Researcher: Which surface of the toxin CcdB from Sphingobium does this 84-residue minibinder cover?

Target sequence: MARFGVYRLPDDSLVLDCQSDYVDHLGTRLVVPLLHPGTMPAALPALHPCFDIDGERLMMATHLAGAVHSRLLKNPVTMLHHHHAIMRAIDTLLTGF

Starting binder: SKDYDVGTMSKVMAVFLAEGGARAVIKNSKTPEDIRRGTRNVVEAVVKKNKFPISEKSVDAVVEMLVDLKLNTETVKKHLARMS

Backbone model:
């Protein structure tokens, strides 16, 4: 598992690992689902960035952040390099800015 | 060791965030240790208020994950730097 890895879970959903590599011993990771973009109003435009992942445009659903078992994050589909956009979304979630 | 209750952990995090817990902790903190202590206190209050059936091990993990996220945000880094 690695921070900013994209993983396919057993239920076929895609998640983005947002946990620091310093906290890699817990047996759980904090992940954010990657969903198809909807028509949701952009009240906090930095909260839900979109990325092109394997030819699909997917949205980081930051408000749905949750925990998964670390053992589910073994073979990433890809790694995202949009570090500033991802960290901005998390900052917005935590601070409201 | 036992498996974590990731479903309940996710519910605890959702309630913590929806009630403004992260912002409240940041506002009242001067040091990284204040962030850790404040985060734990608010998480424990959420668990108690909502009677979430969650192990201490899973509570510890929720606190560690939330603390790690806060200490890595630019807004929190700037806030703590001003307090030093």
């Amino acid at each position: 598992m690695a921070r900013f890895g994209v993983y396919r879970l057993p239920d076929d959903s895609l998640v983005l690992d947002c946990q620091s590599d310093y906290v890699d011993h817990l047996g759980t990771r904090l992940v954010v689902p990657l969903l198809h973009p909807g028509t949701m109003p952009a009240a906090l435009p930095a909260l839900h960035p979109c990325f092109d992942i394997d030819g699909e445009r997917l949205m980081m659903a930051t408000h749905l952040a949750g925990a998964v078992h670390s053992r589910l994050l073994k073979n990433p589909v890809t790694m995202l390099h949009h570090h500033h956009a991802i960290m901005r979304a998390i900052d917005t979630l935590l601070t409201g800015f | 060791s036992k498996d974590y209750d990731v479903g309940t952990m996710s519910k605890v995090m959702a309630v913590f965030l929806a009630e403004g817990g992260a912002r409240a902790v940041i506002k009242n903190s001067k040091t990284p240790e204040d962030i850790r202590r404040g985060t734990r206190n608010v998480v424990e209050a959420v668990v108690k208020k909502n009677k979430f059936p969650i192990s201490e091990k899973s509570v510890d993990a929720v606190v560690e994950m939330l603390v790690d996220l806060k200490l890595n945000t630019e807004t929190v880094k700037k806030h703590l730097a001003r307090m030093s």

Modeller: It covers the target's strand residues T28 to L30 and G66 to H69, the loop around Q19 to G27, and the C-terminal helix around I90 to T95. Every structure and binding outcome here is computed, not measured. Each variant changes the binder and is compared with the parent, the best design so far.

Researcher: Does T73A give the target a stronger predicted partner?

Modeller: No, a weaker one. T73, in the loop before helix 5, rests against target D91, and the variant has no reliable placement. Alanine may be too small to maintain that fit.

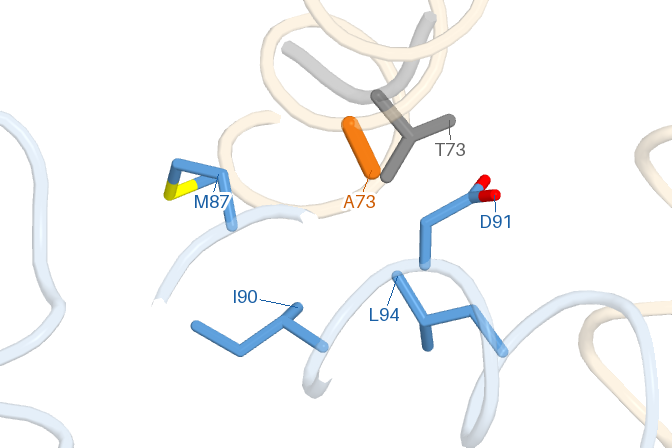
T73A near target M87, I90, D91 and L94, with the old side chain gray, the new one orange and target residues blue. Here and below, any dashes link polar atoms that lie close in one sampled model; a bond that most other predictions lack is treated as absent in the text.

Researcher: How would you characterise M9H/S10I/R23S?

Modeller: Predicted binding is severely impaired, with no dependable pose. In the parent's helix 1, M9 lies on target T28 and A67, and S10 hydrogen-bonds to the A67 backbone. R23, in helix 2, meets target T95. Isoleucine lacks serine's hydroxyl, but any of the changes could be responsible.

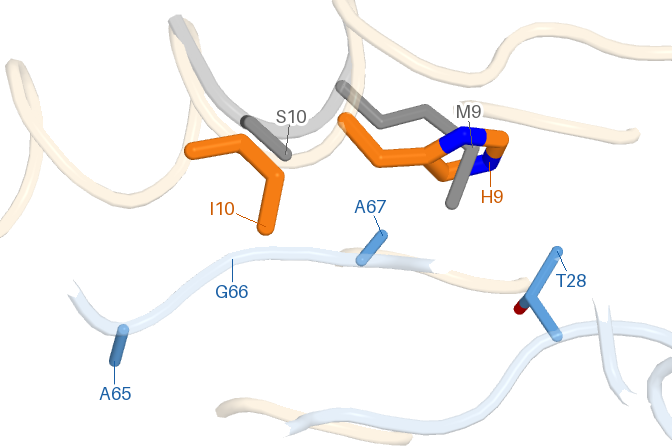
M9H and S10I laid onto the parent's pose, beside target T28, G66 and A67.

Researcher: What's the verdict on Y4P/E74D?

Modeller: Very unfavorable: much weaker predicted binding and an uncertain pose. Y4, in the N-terminal loop, covers target G27 and T28, while E74 in helix 5 only grazes target D91. Losing the aromatic ring is the likelier cause, though this pair cannot establish that.

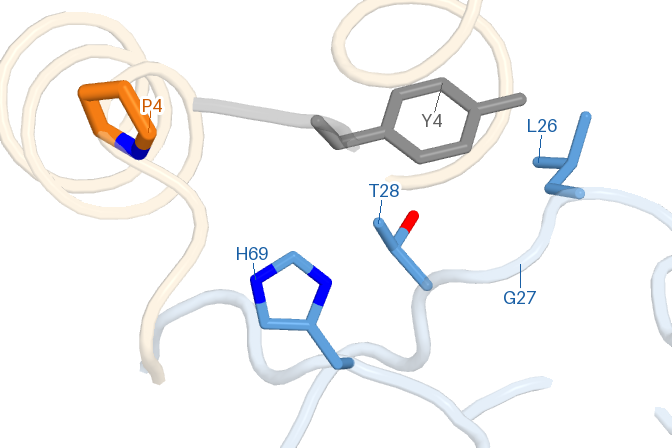
Y4P laid onto the parent's pose, near target L26, G27 and T28.

Researcher: Does I26M/M65Q improve, impair or maintain binding?

Modeller: It likely impairs it greatly, and the binder finds no clear position. I26 in helix 2 only skims target L94 and T95, but M65 in helix 4 nestles against target Q19, R29 and L30. A polar amide may suit that site poorly.

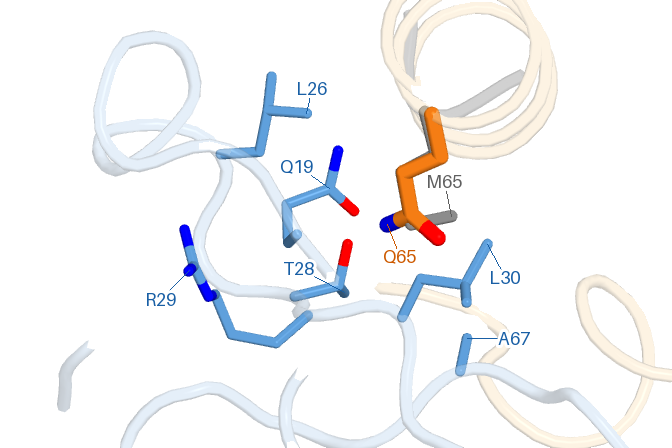
M65Q laid onto the parent's pose, among target Q19, T28, R29 and L30.

Researcher: Does Y4R/D68G damage the interface?

Modeller: Yes, binding likely suffers badly, leaving the pose unresolved. Besides the Y4 ring, the variant loses helix 4's D68, which hydrogen-bonds to target Q19 and the S20 backbone. Glycine has no side chain for those bonds and tends to loosen helices. Either loss could matter.

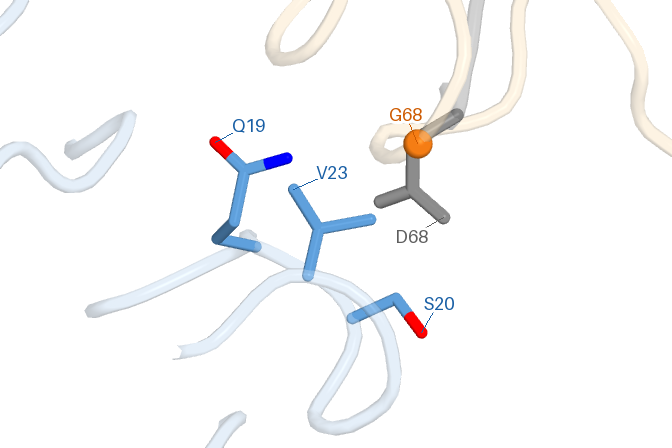
D68G laid onto the parent's pose, beside target Q19, S20 and V23.

Researcher: Does L69K/N72V make a stronger partner?

Modeller: No, a far weaker one is predicted, without a trustworthy pose. Both sit in helix 4. N72 is marginal to the interface, whereas L69 presses on target L30 and I90. Putting a charge against those hydrophobic residues is probably costly.

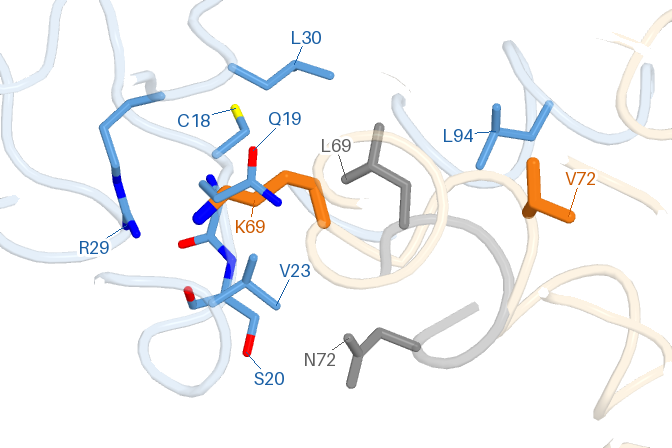
L69K and N72V laid onto the parent's pose, near target S20, L30 and L94.

Researcher: How would you describe the outcome of A61L?

Modeller: Predicted binding is impaired. A61 in helix 4 just brushes target L26 and T28, and with leucine the placement becomes uncertain. There may be too little room for a larger side chain.

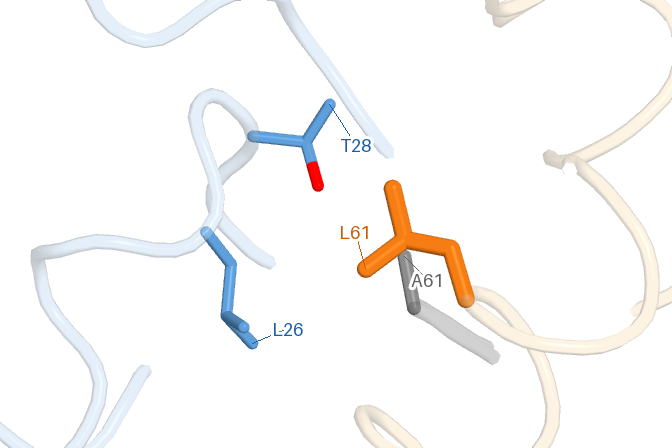
A61L beside target L26 and T28.

Researcher: And the verdict on D68E/L69G?

Modeller: Strongly unfavorable in the prediction, with no settled pose. Glutamate keeps the charge but may overreach target Q19 and S20, while glycine removes the side chain covering target L30 and I90. Their effects cannot be separated.

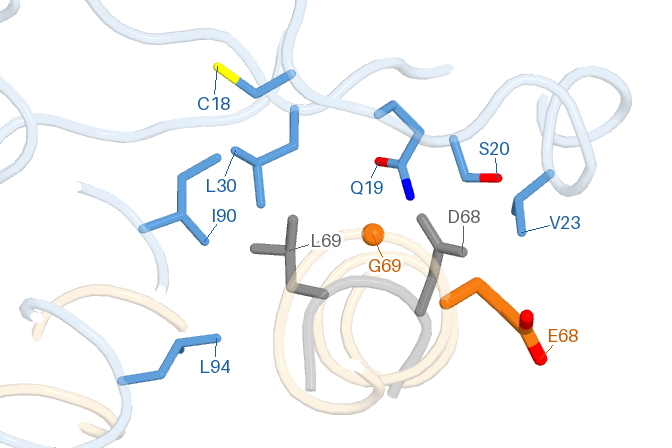
D68E and L69G laid onto the parent's pose, near target Q19, S20, L30 and I90.

Researcher: What is your estimate for R36I/E74D?

Modeller: It likely improves binding, and becomes the parent. Position 36, in helix 3, makes no lasting target contact before or after, and D74 still only grazes target D91. Elsewhere, binder E64 gains a hydrogen bond to target H25, and M65 gains a backbone hydrogen bond to target Q19 and contact with T28. The effect may be indirect; the changed residues' own contacts don't explain it.

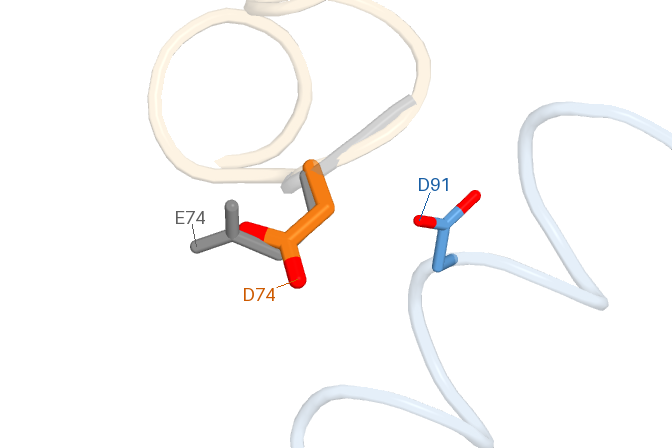
E74D beside target D91.

Researcher: Does Y4R/M65Q harm the interface?

Modeller: Yes, predicted binding drops steeply and no credible pose emerges. Y4 and M65 both lie against target T28, so more polar replacements may strip that strand of cover. Neither change appears alone, so the blame stays unassigned.

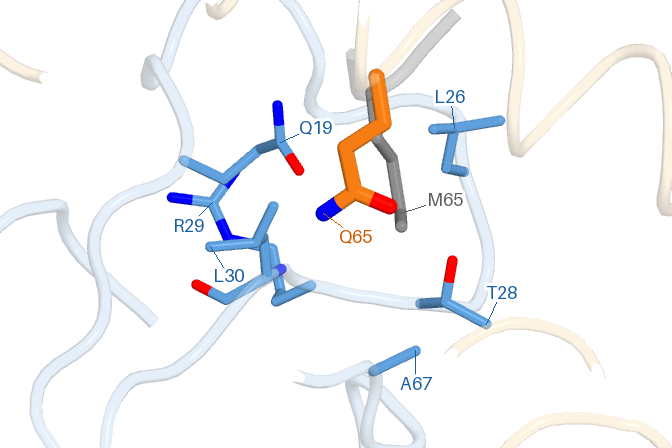
M65Q laid onto the parent's pose, near target Q19, L26, T28 and R29.

Researcher: Does the target get a stronger partner from T73R?

Modeller: No, a much weaker one in the model. Arginine gives up the contact with target D91 and forms no salt bridge. Binder T75 also loses its hydrogen bonds to D91 and its contact with target T95, although R23 gains a bond to the T95 backbone. Together with T73A, this suggests threonine's compact shape suits the loop.

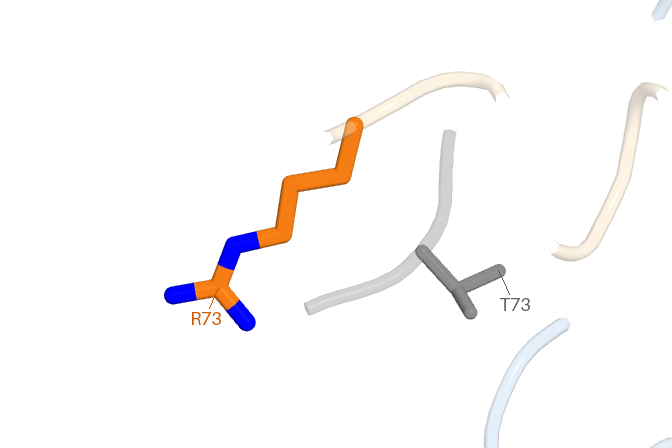
T73R, with the old binder laid onto the new pose and no target residue close enough to draw.

Researcher: How does L17F affect binding?

Modeller: Predicted binding improves, and the change is kept. L17 in helix 1 touches only target L93, whereas phenylalanine also reaches A65 and L94. The broader ring probably covers more of this hydrophobic patch.

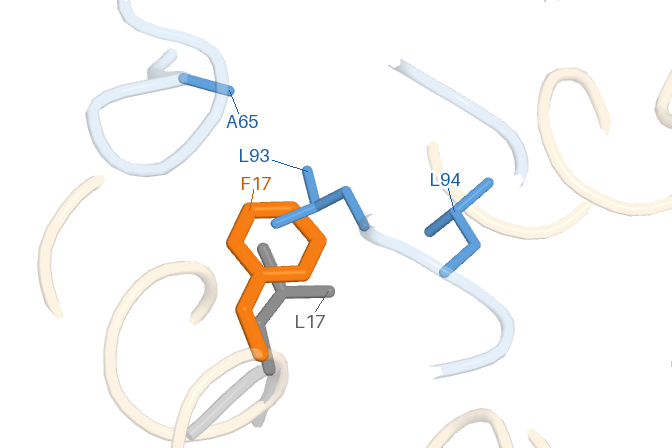
L17F beside target A65, L93 and L94.

Researcher: What's the call on G7E/T75V?

Modeller: Favorable: stronger predicted binding, so both carry forward. Position 7 in helix 1 stays off the target, though replacing glycine may steady the helix. In helix 5, valine trades threonine's hydrogen bond to target D91 for packing against it, and still meets T95. Binder R23 gains a backbone-to-backbone bond with target L94, while T73 leaves D91. Neither change earns sole credit, but the hydroxyl at 75 looks dispensable.

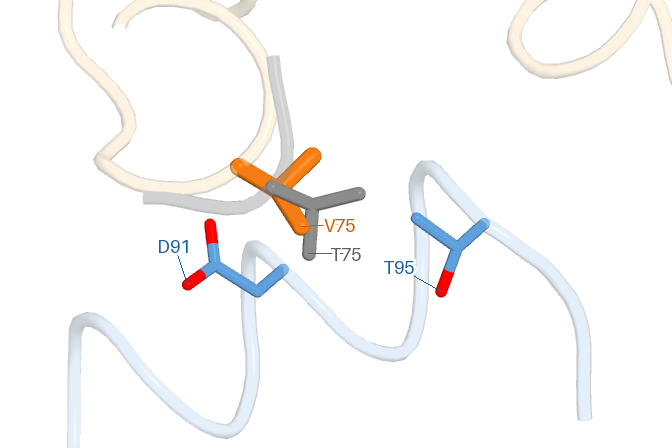
T75V beside target D91 and T95.

Researcher: Does Y4P alone help, hurt or maintain binding?

Modeller: It likely hurts a great deal. Proline loses the hold on target G27 and T28. Further away, D68 loses a hydrogen bond to target S20, and L69 comes off target L30. The tyrosine apparently helps seat the whole binder.

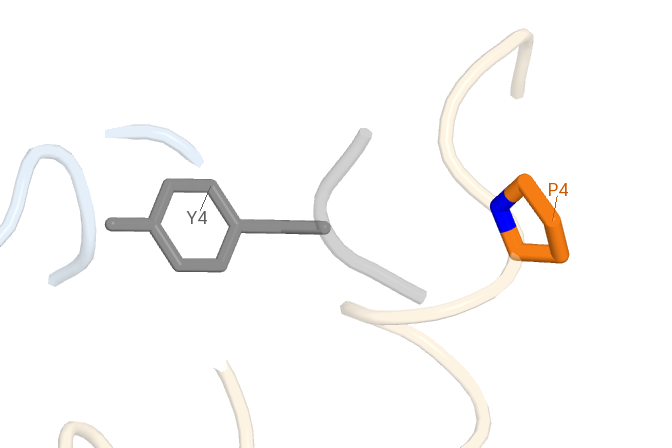
Y4P, with the old binder laid onto the new pose and no target residue near enough to show.

Researcher: Is L69F damaging?

Modeller: Yes, binding likely suffers heavily. Phenylalanine keeps target L30 and I90 and adds L93 and L94, but binder M65 loses target A67. The ring may be too bulky, displacing its neighbours despite touching more of the target.

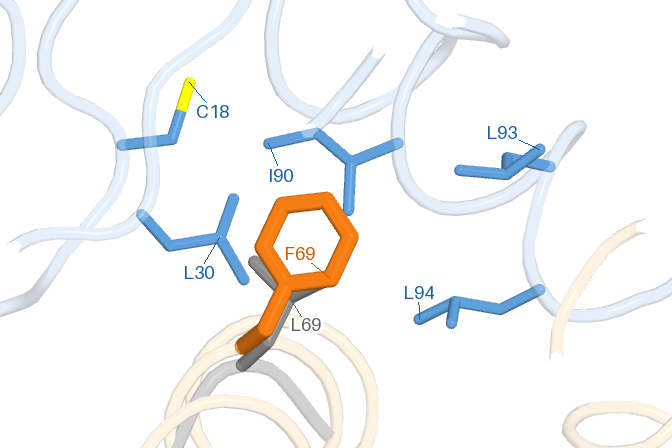
L69F among target L30, I90, L93 and L94.

Researcher: Do Y4P/L69F together make a stronger partner?

Modeller: No, a far weaker one is expected, and the pose is indeterminate. Each is harmful alone, and extra bulk by target L30 and I90 apparently cannot make up for uncovering G27 and T28.

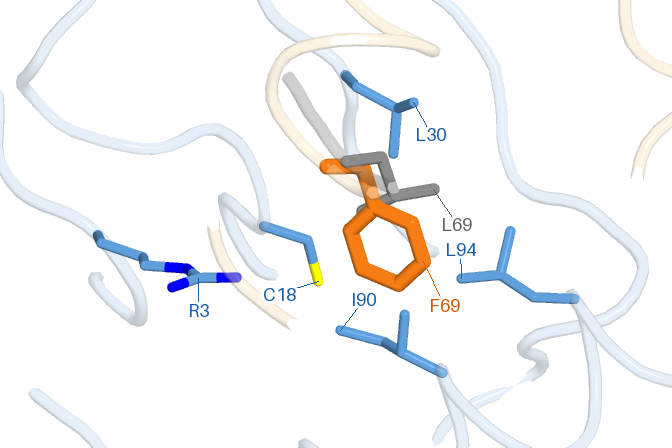
L69F laid onto the parent's pose, near target L30, I90 and L94.

Researcher: How would you characterise D3E/E64I/K70M?

Modeller: Predicted binding improves, making this the parent. In the N-terminal loop, D3 has by now lost its initial contacts; the longer glutamate restores packing on target H69 and a salt bridge to R71. In helix 4, I64 gives up the hydrogen bond to target H25 but adds V23 to its L26 contact. M70 meets target L94 as lysine did, without the charge, and M65 now reaches target L26. Better hydrophobic matching may contribute.

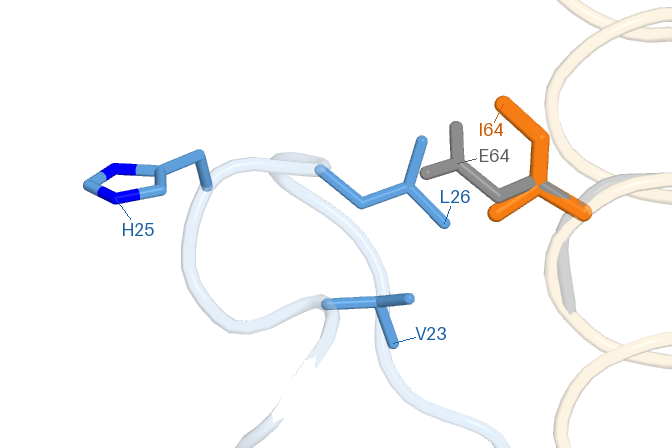
E64I beside target V23, H25 and L26.

Researcher: What's the verdict on the reversal E3D?

Modeller: Indifferent: no real predicted change, so the parent stays. Aspartate lets go of target H69 and R71, while binder R23 picks up target G96. The salt bridge seems to add little, pointing to E64I, K70M or both for the preceding gain.

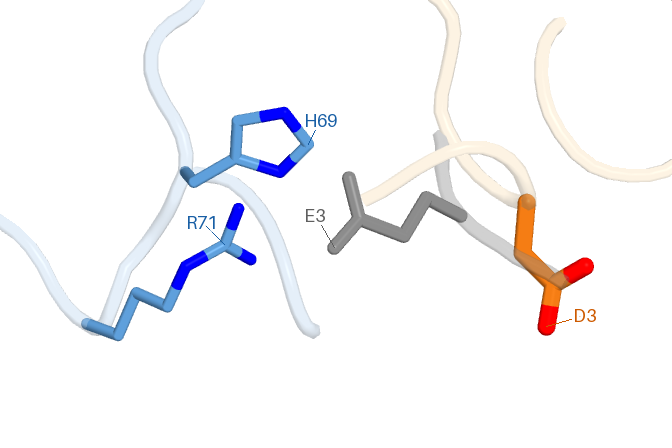
E3D near target H69 and R71.

Researcher: Which design is best overall?

Modeller: The one carrying D3E/G7E/L17F/R36I/E64I/K70M/E74D/T75V. It is predicted to bind far better than the start, with a confidently modelled interface.

Final binder: SKEYDVETMSKVMAVFFAEGGARAVIKNSKTPEDIIRGTRNVVEAVVKKNKFPISEKSVDAVVIMLVDLMLNTDVVKKHLARMS

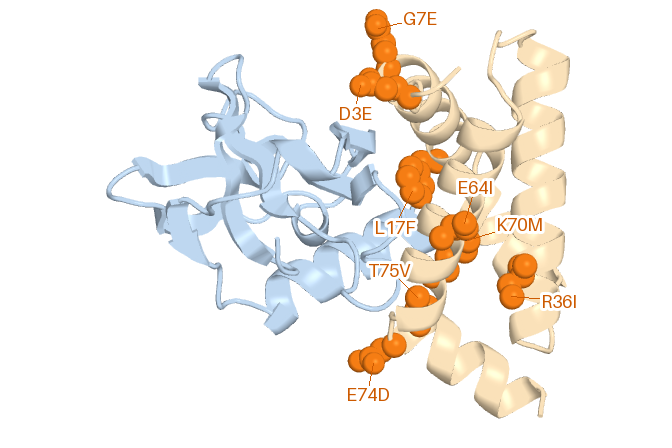
The final complex, with the target pale blue, the binder pale orange and side chains that differ from the start as orange spheres.

Researcher: So what does this target want from a binder?

Modeller: The predictions favor closely fitted hydrophobic cover. The clearest preferences are tyrosine at binder position 4 over target G27 and T28, phenylalanine at 17 by target L93, and leucine at 69 on target L30 and I90, along with a small residue at 61 and threonine at 73.

Grouped changes give more tentative support to M9 and M65 on the target's strands, S10 bonding to the target A67 backbone, and D68 bonding to target Q19 and S20. The same goes for nonpolar side chains at 64, 70 and 75, facing target L26, L94 and T95 respectively. Either acidic residue serves at 3.

The predictions disfavor proline at 4, extra bulk at 61 or 69, alanine or arginine at 73 and, less certainly, polar replacements at 65 or 69 and glycine at 68 or 69.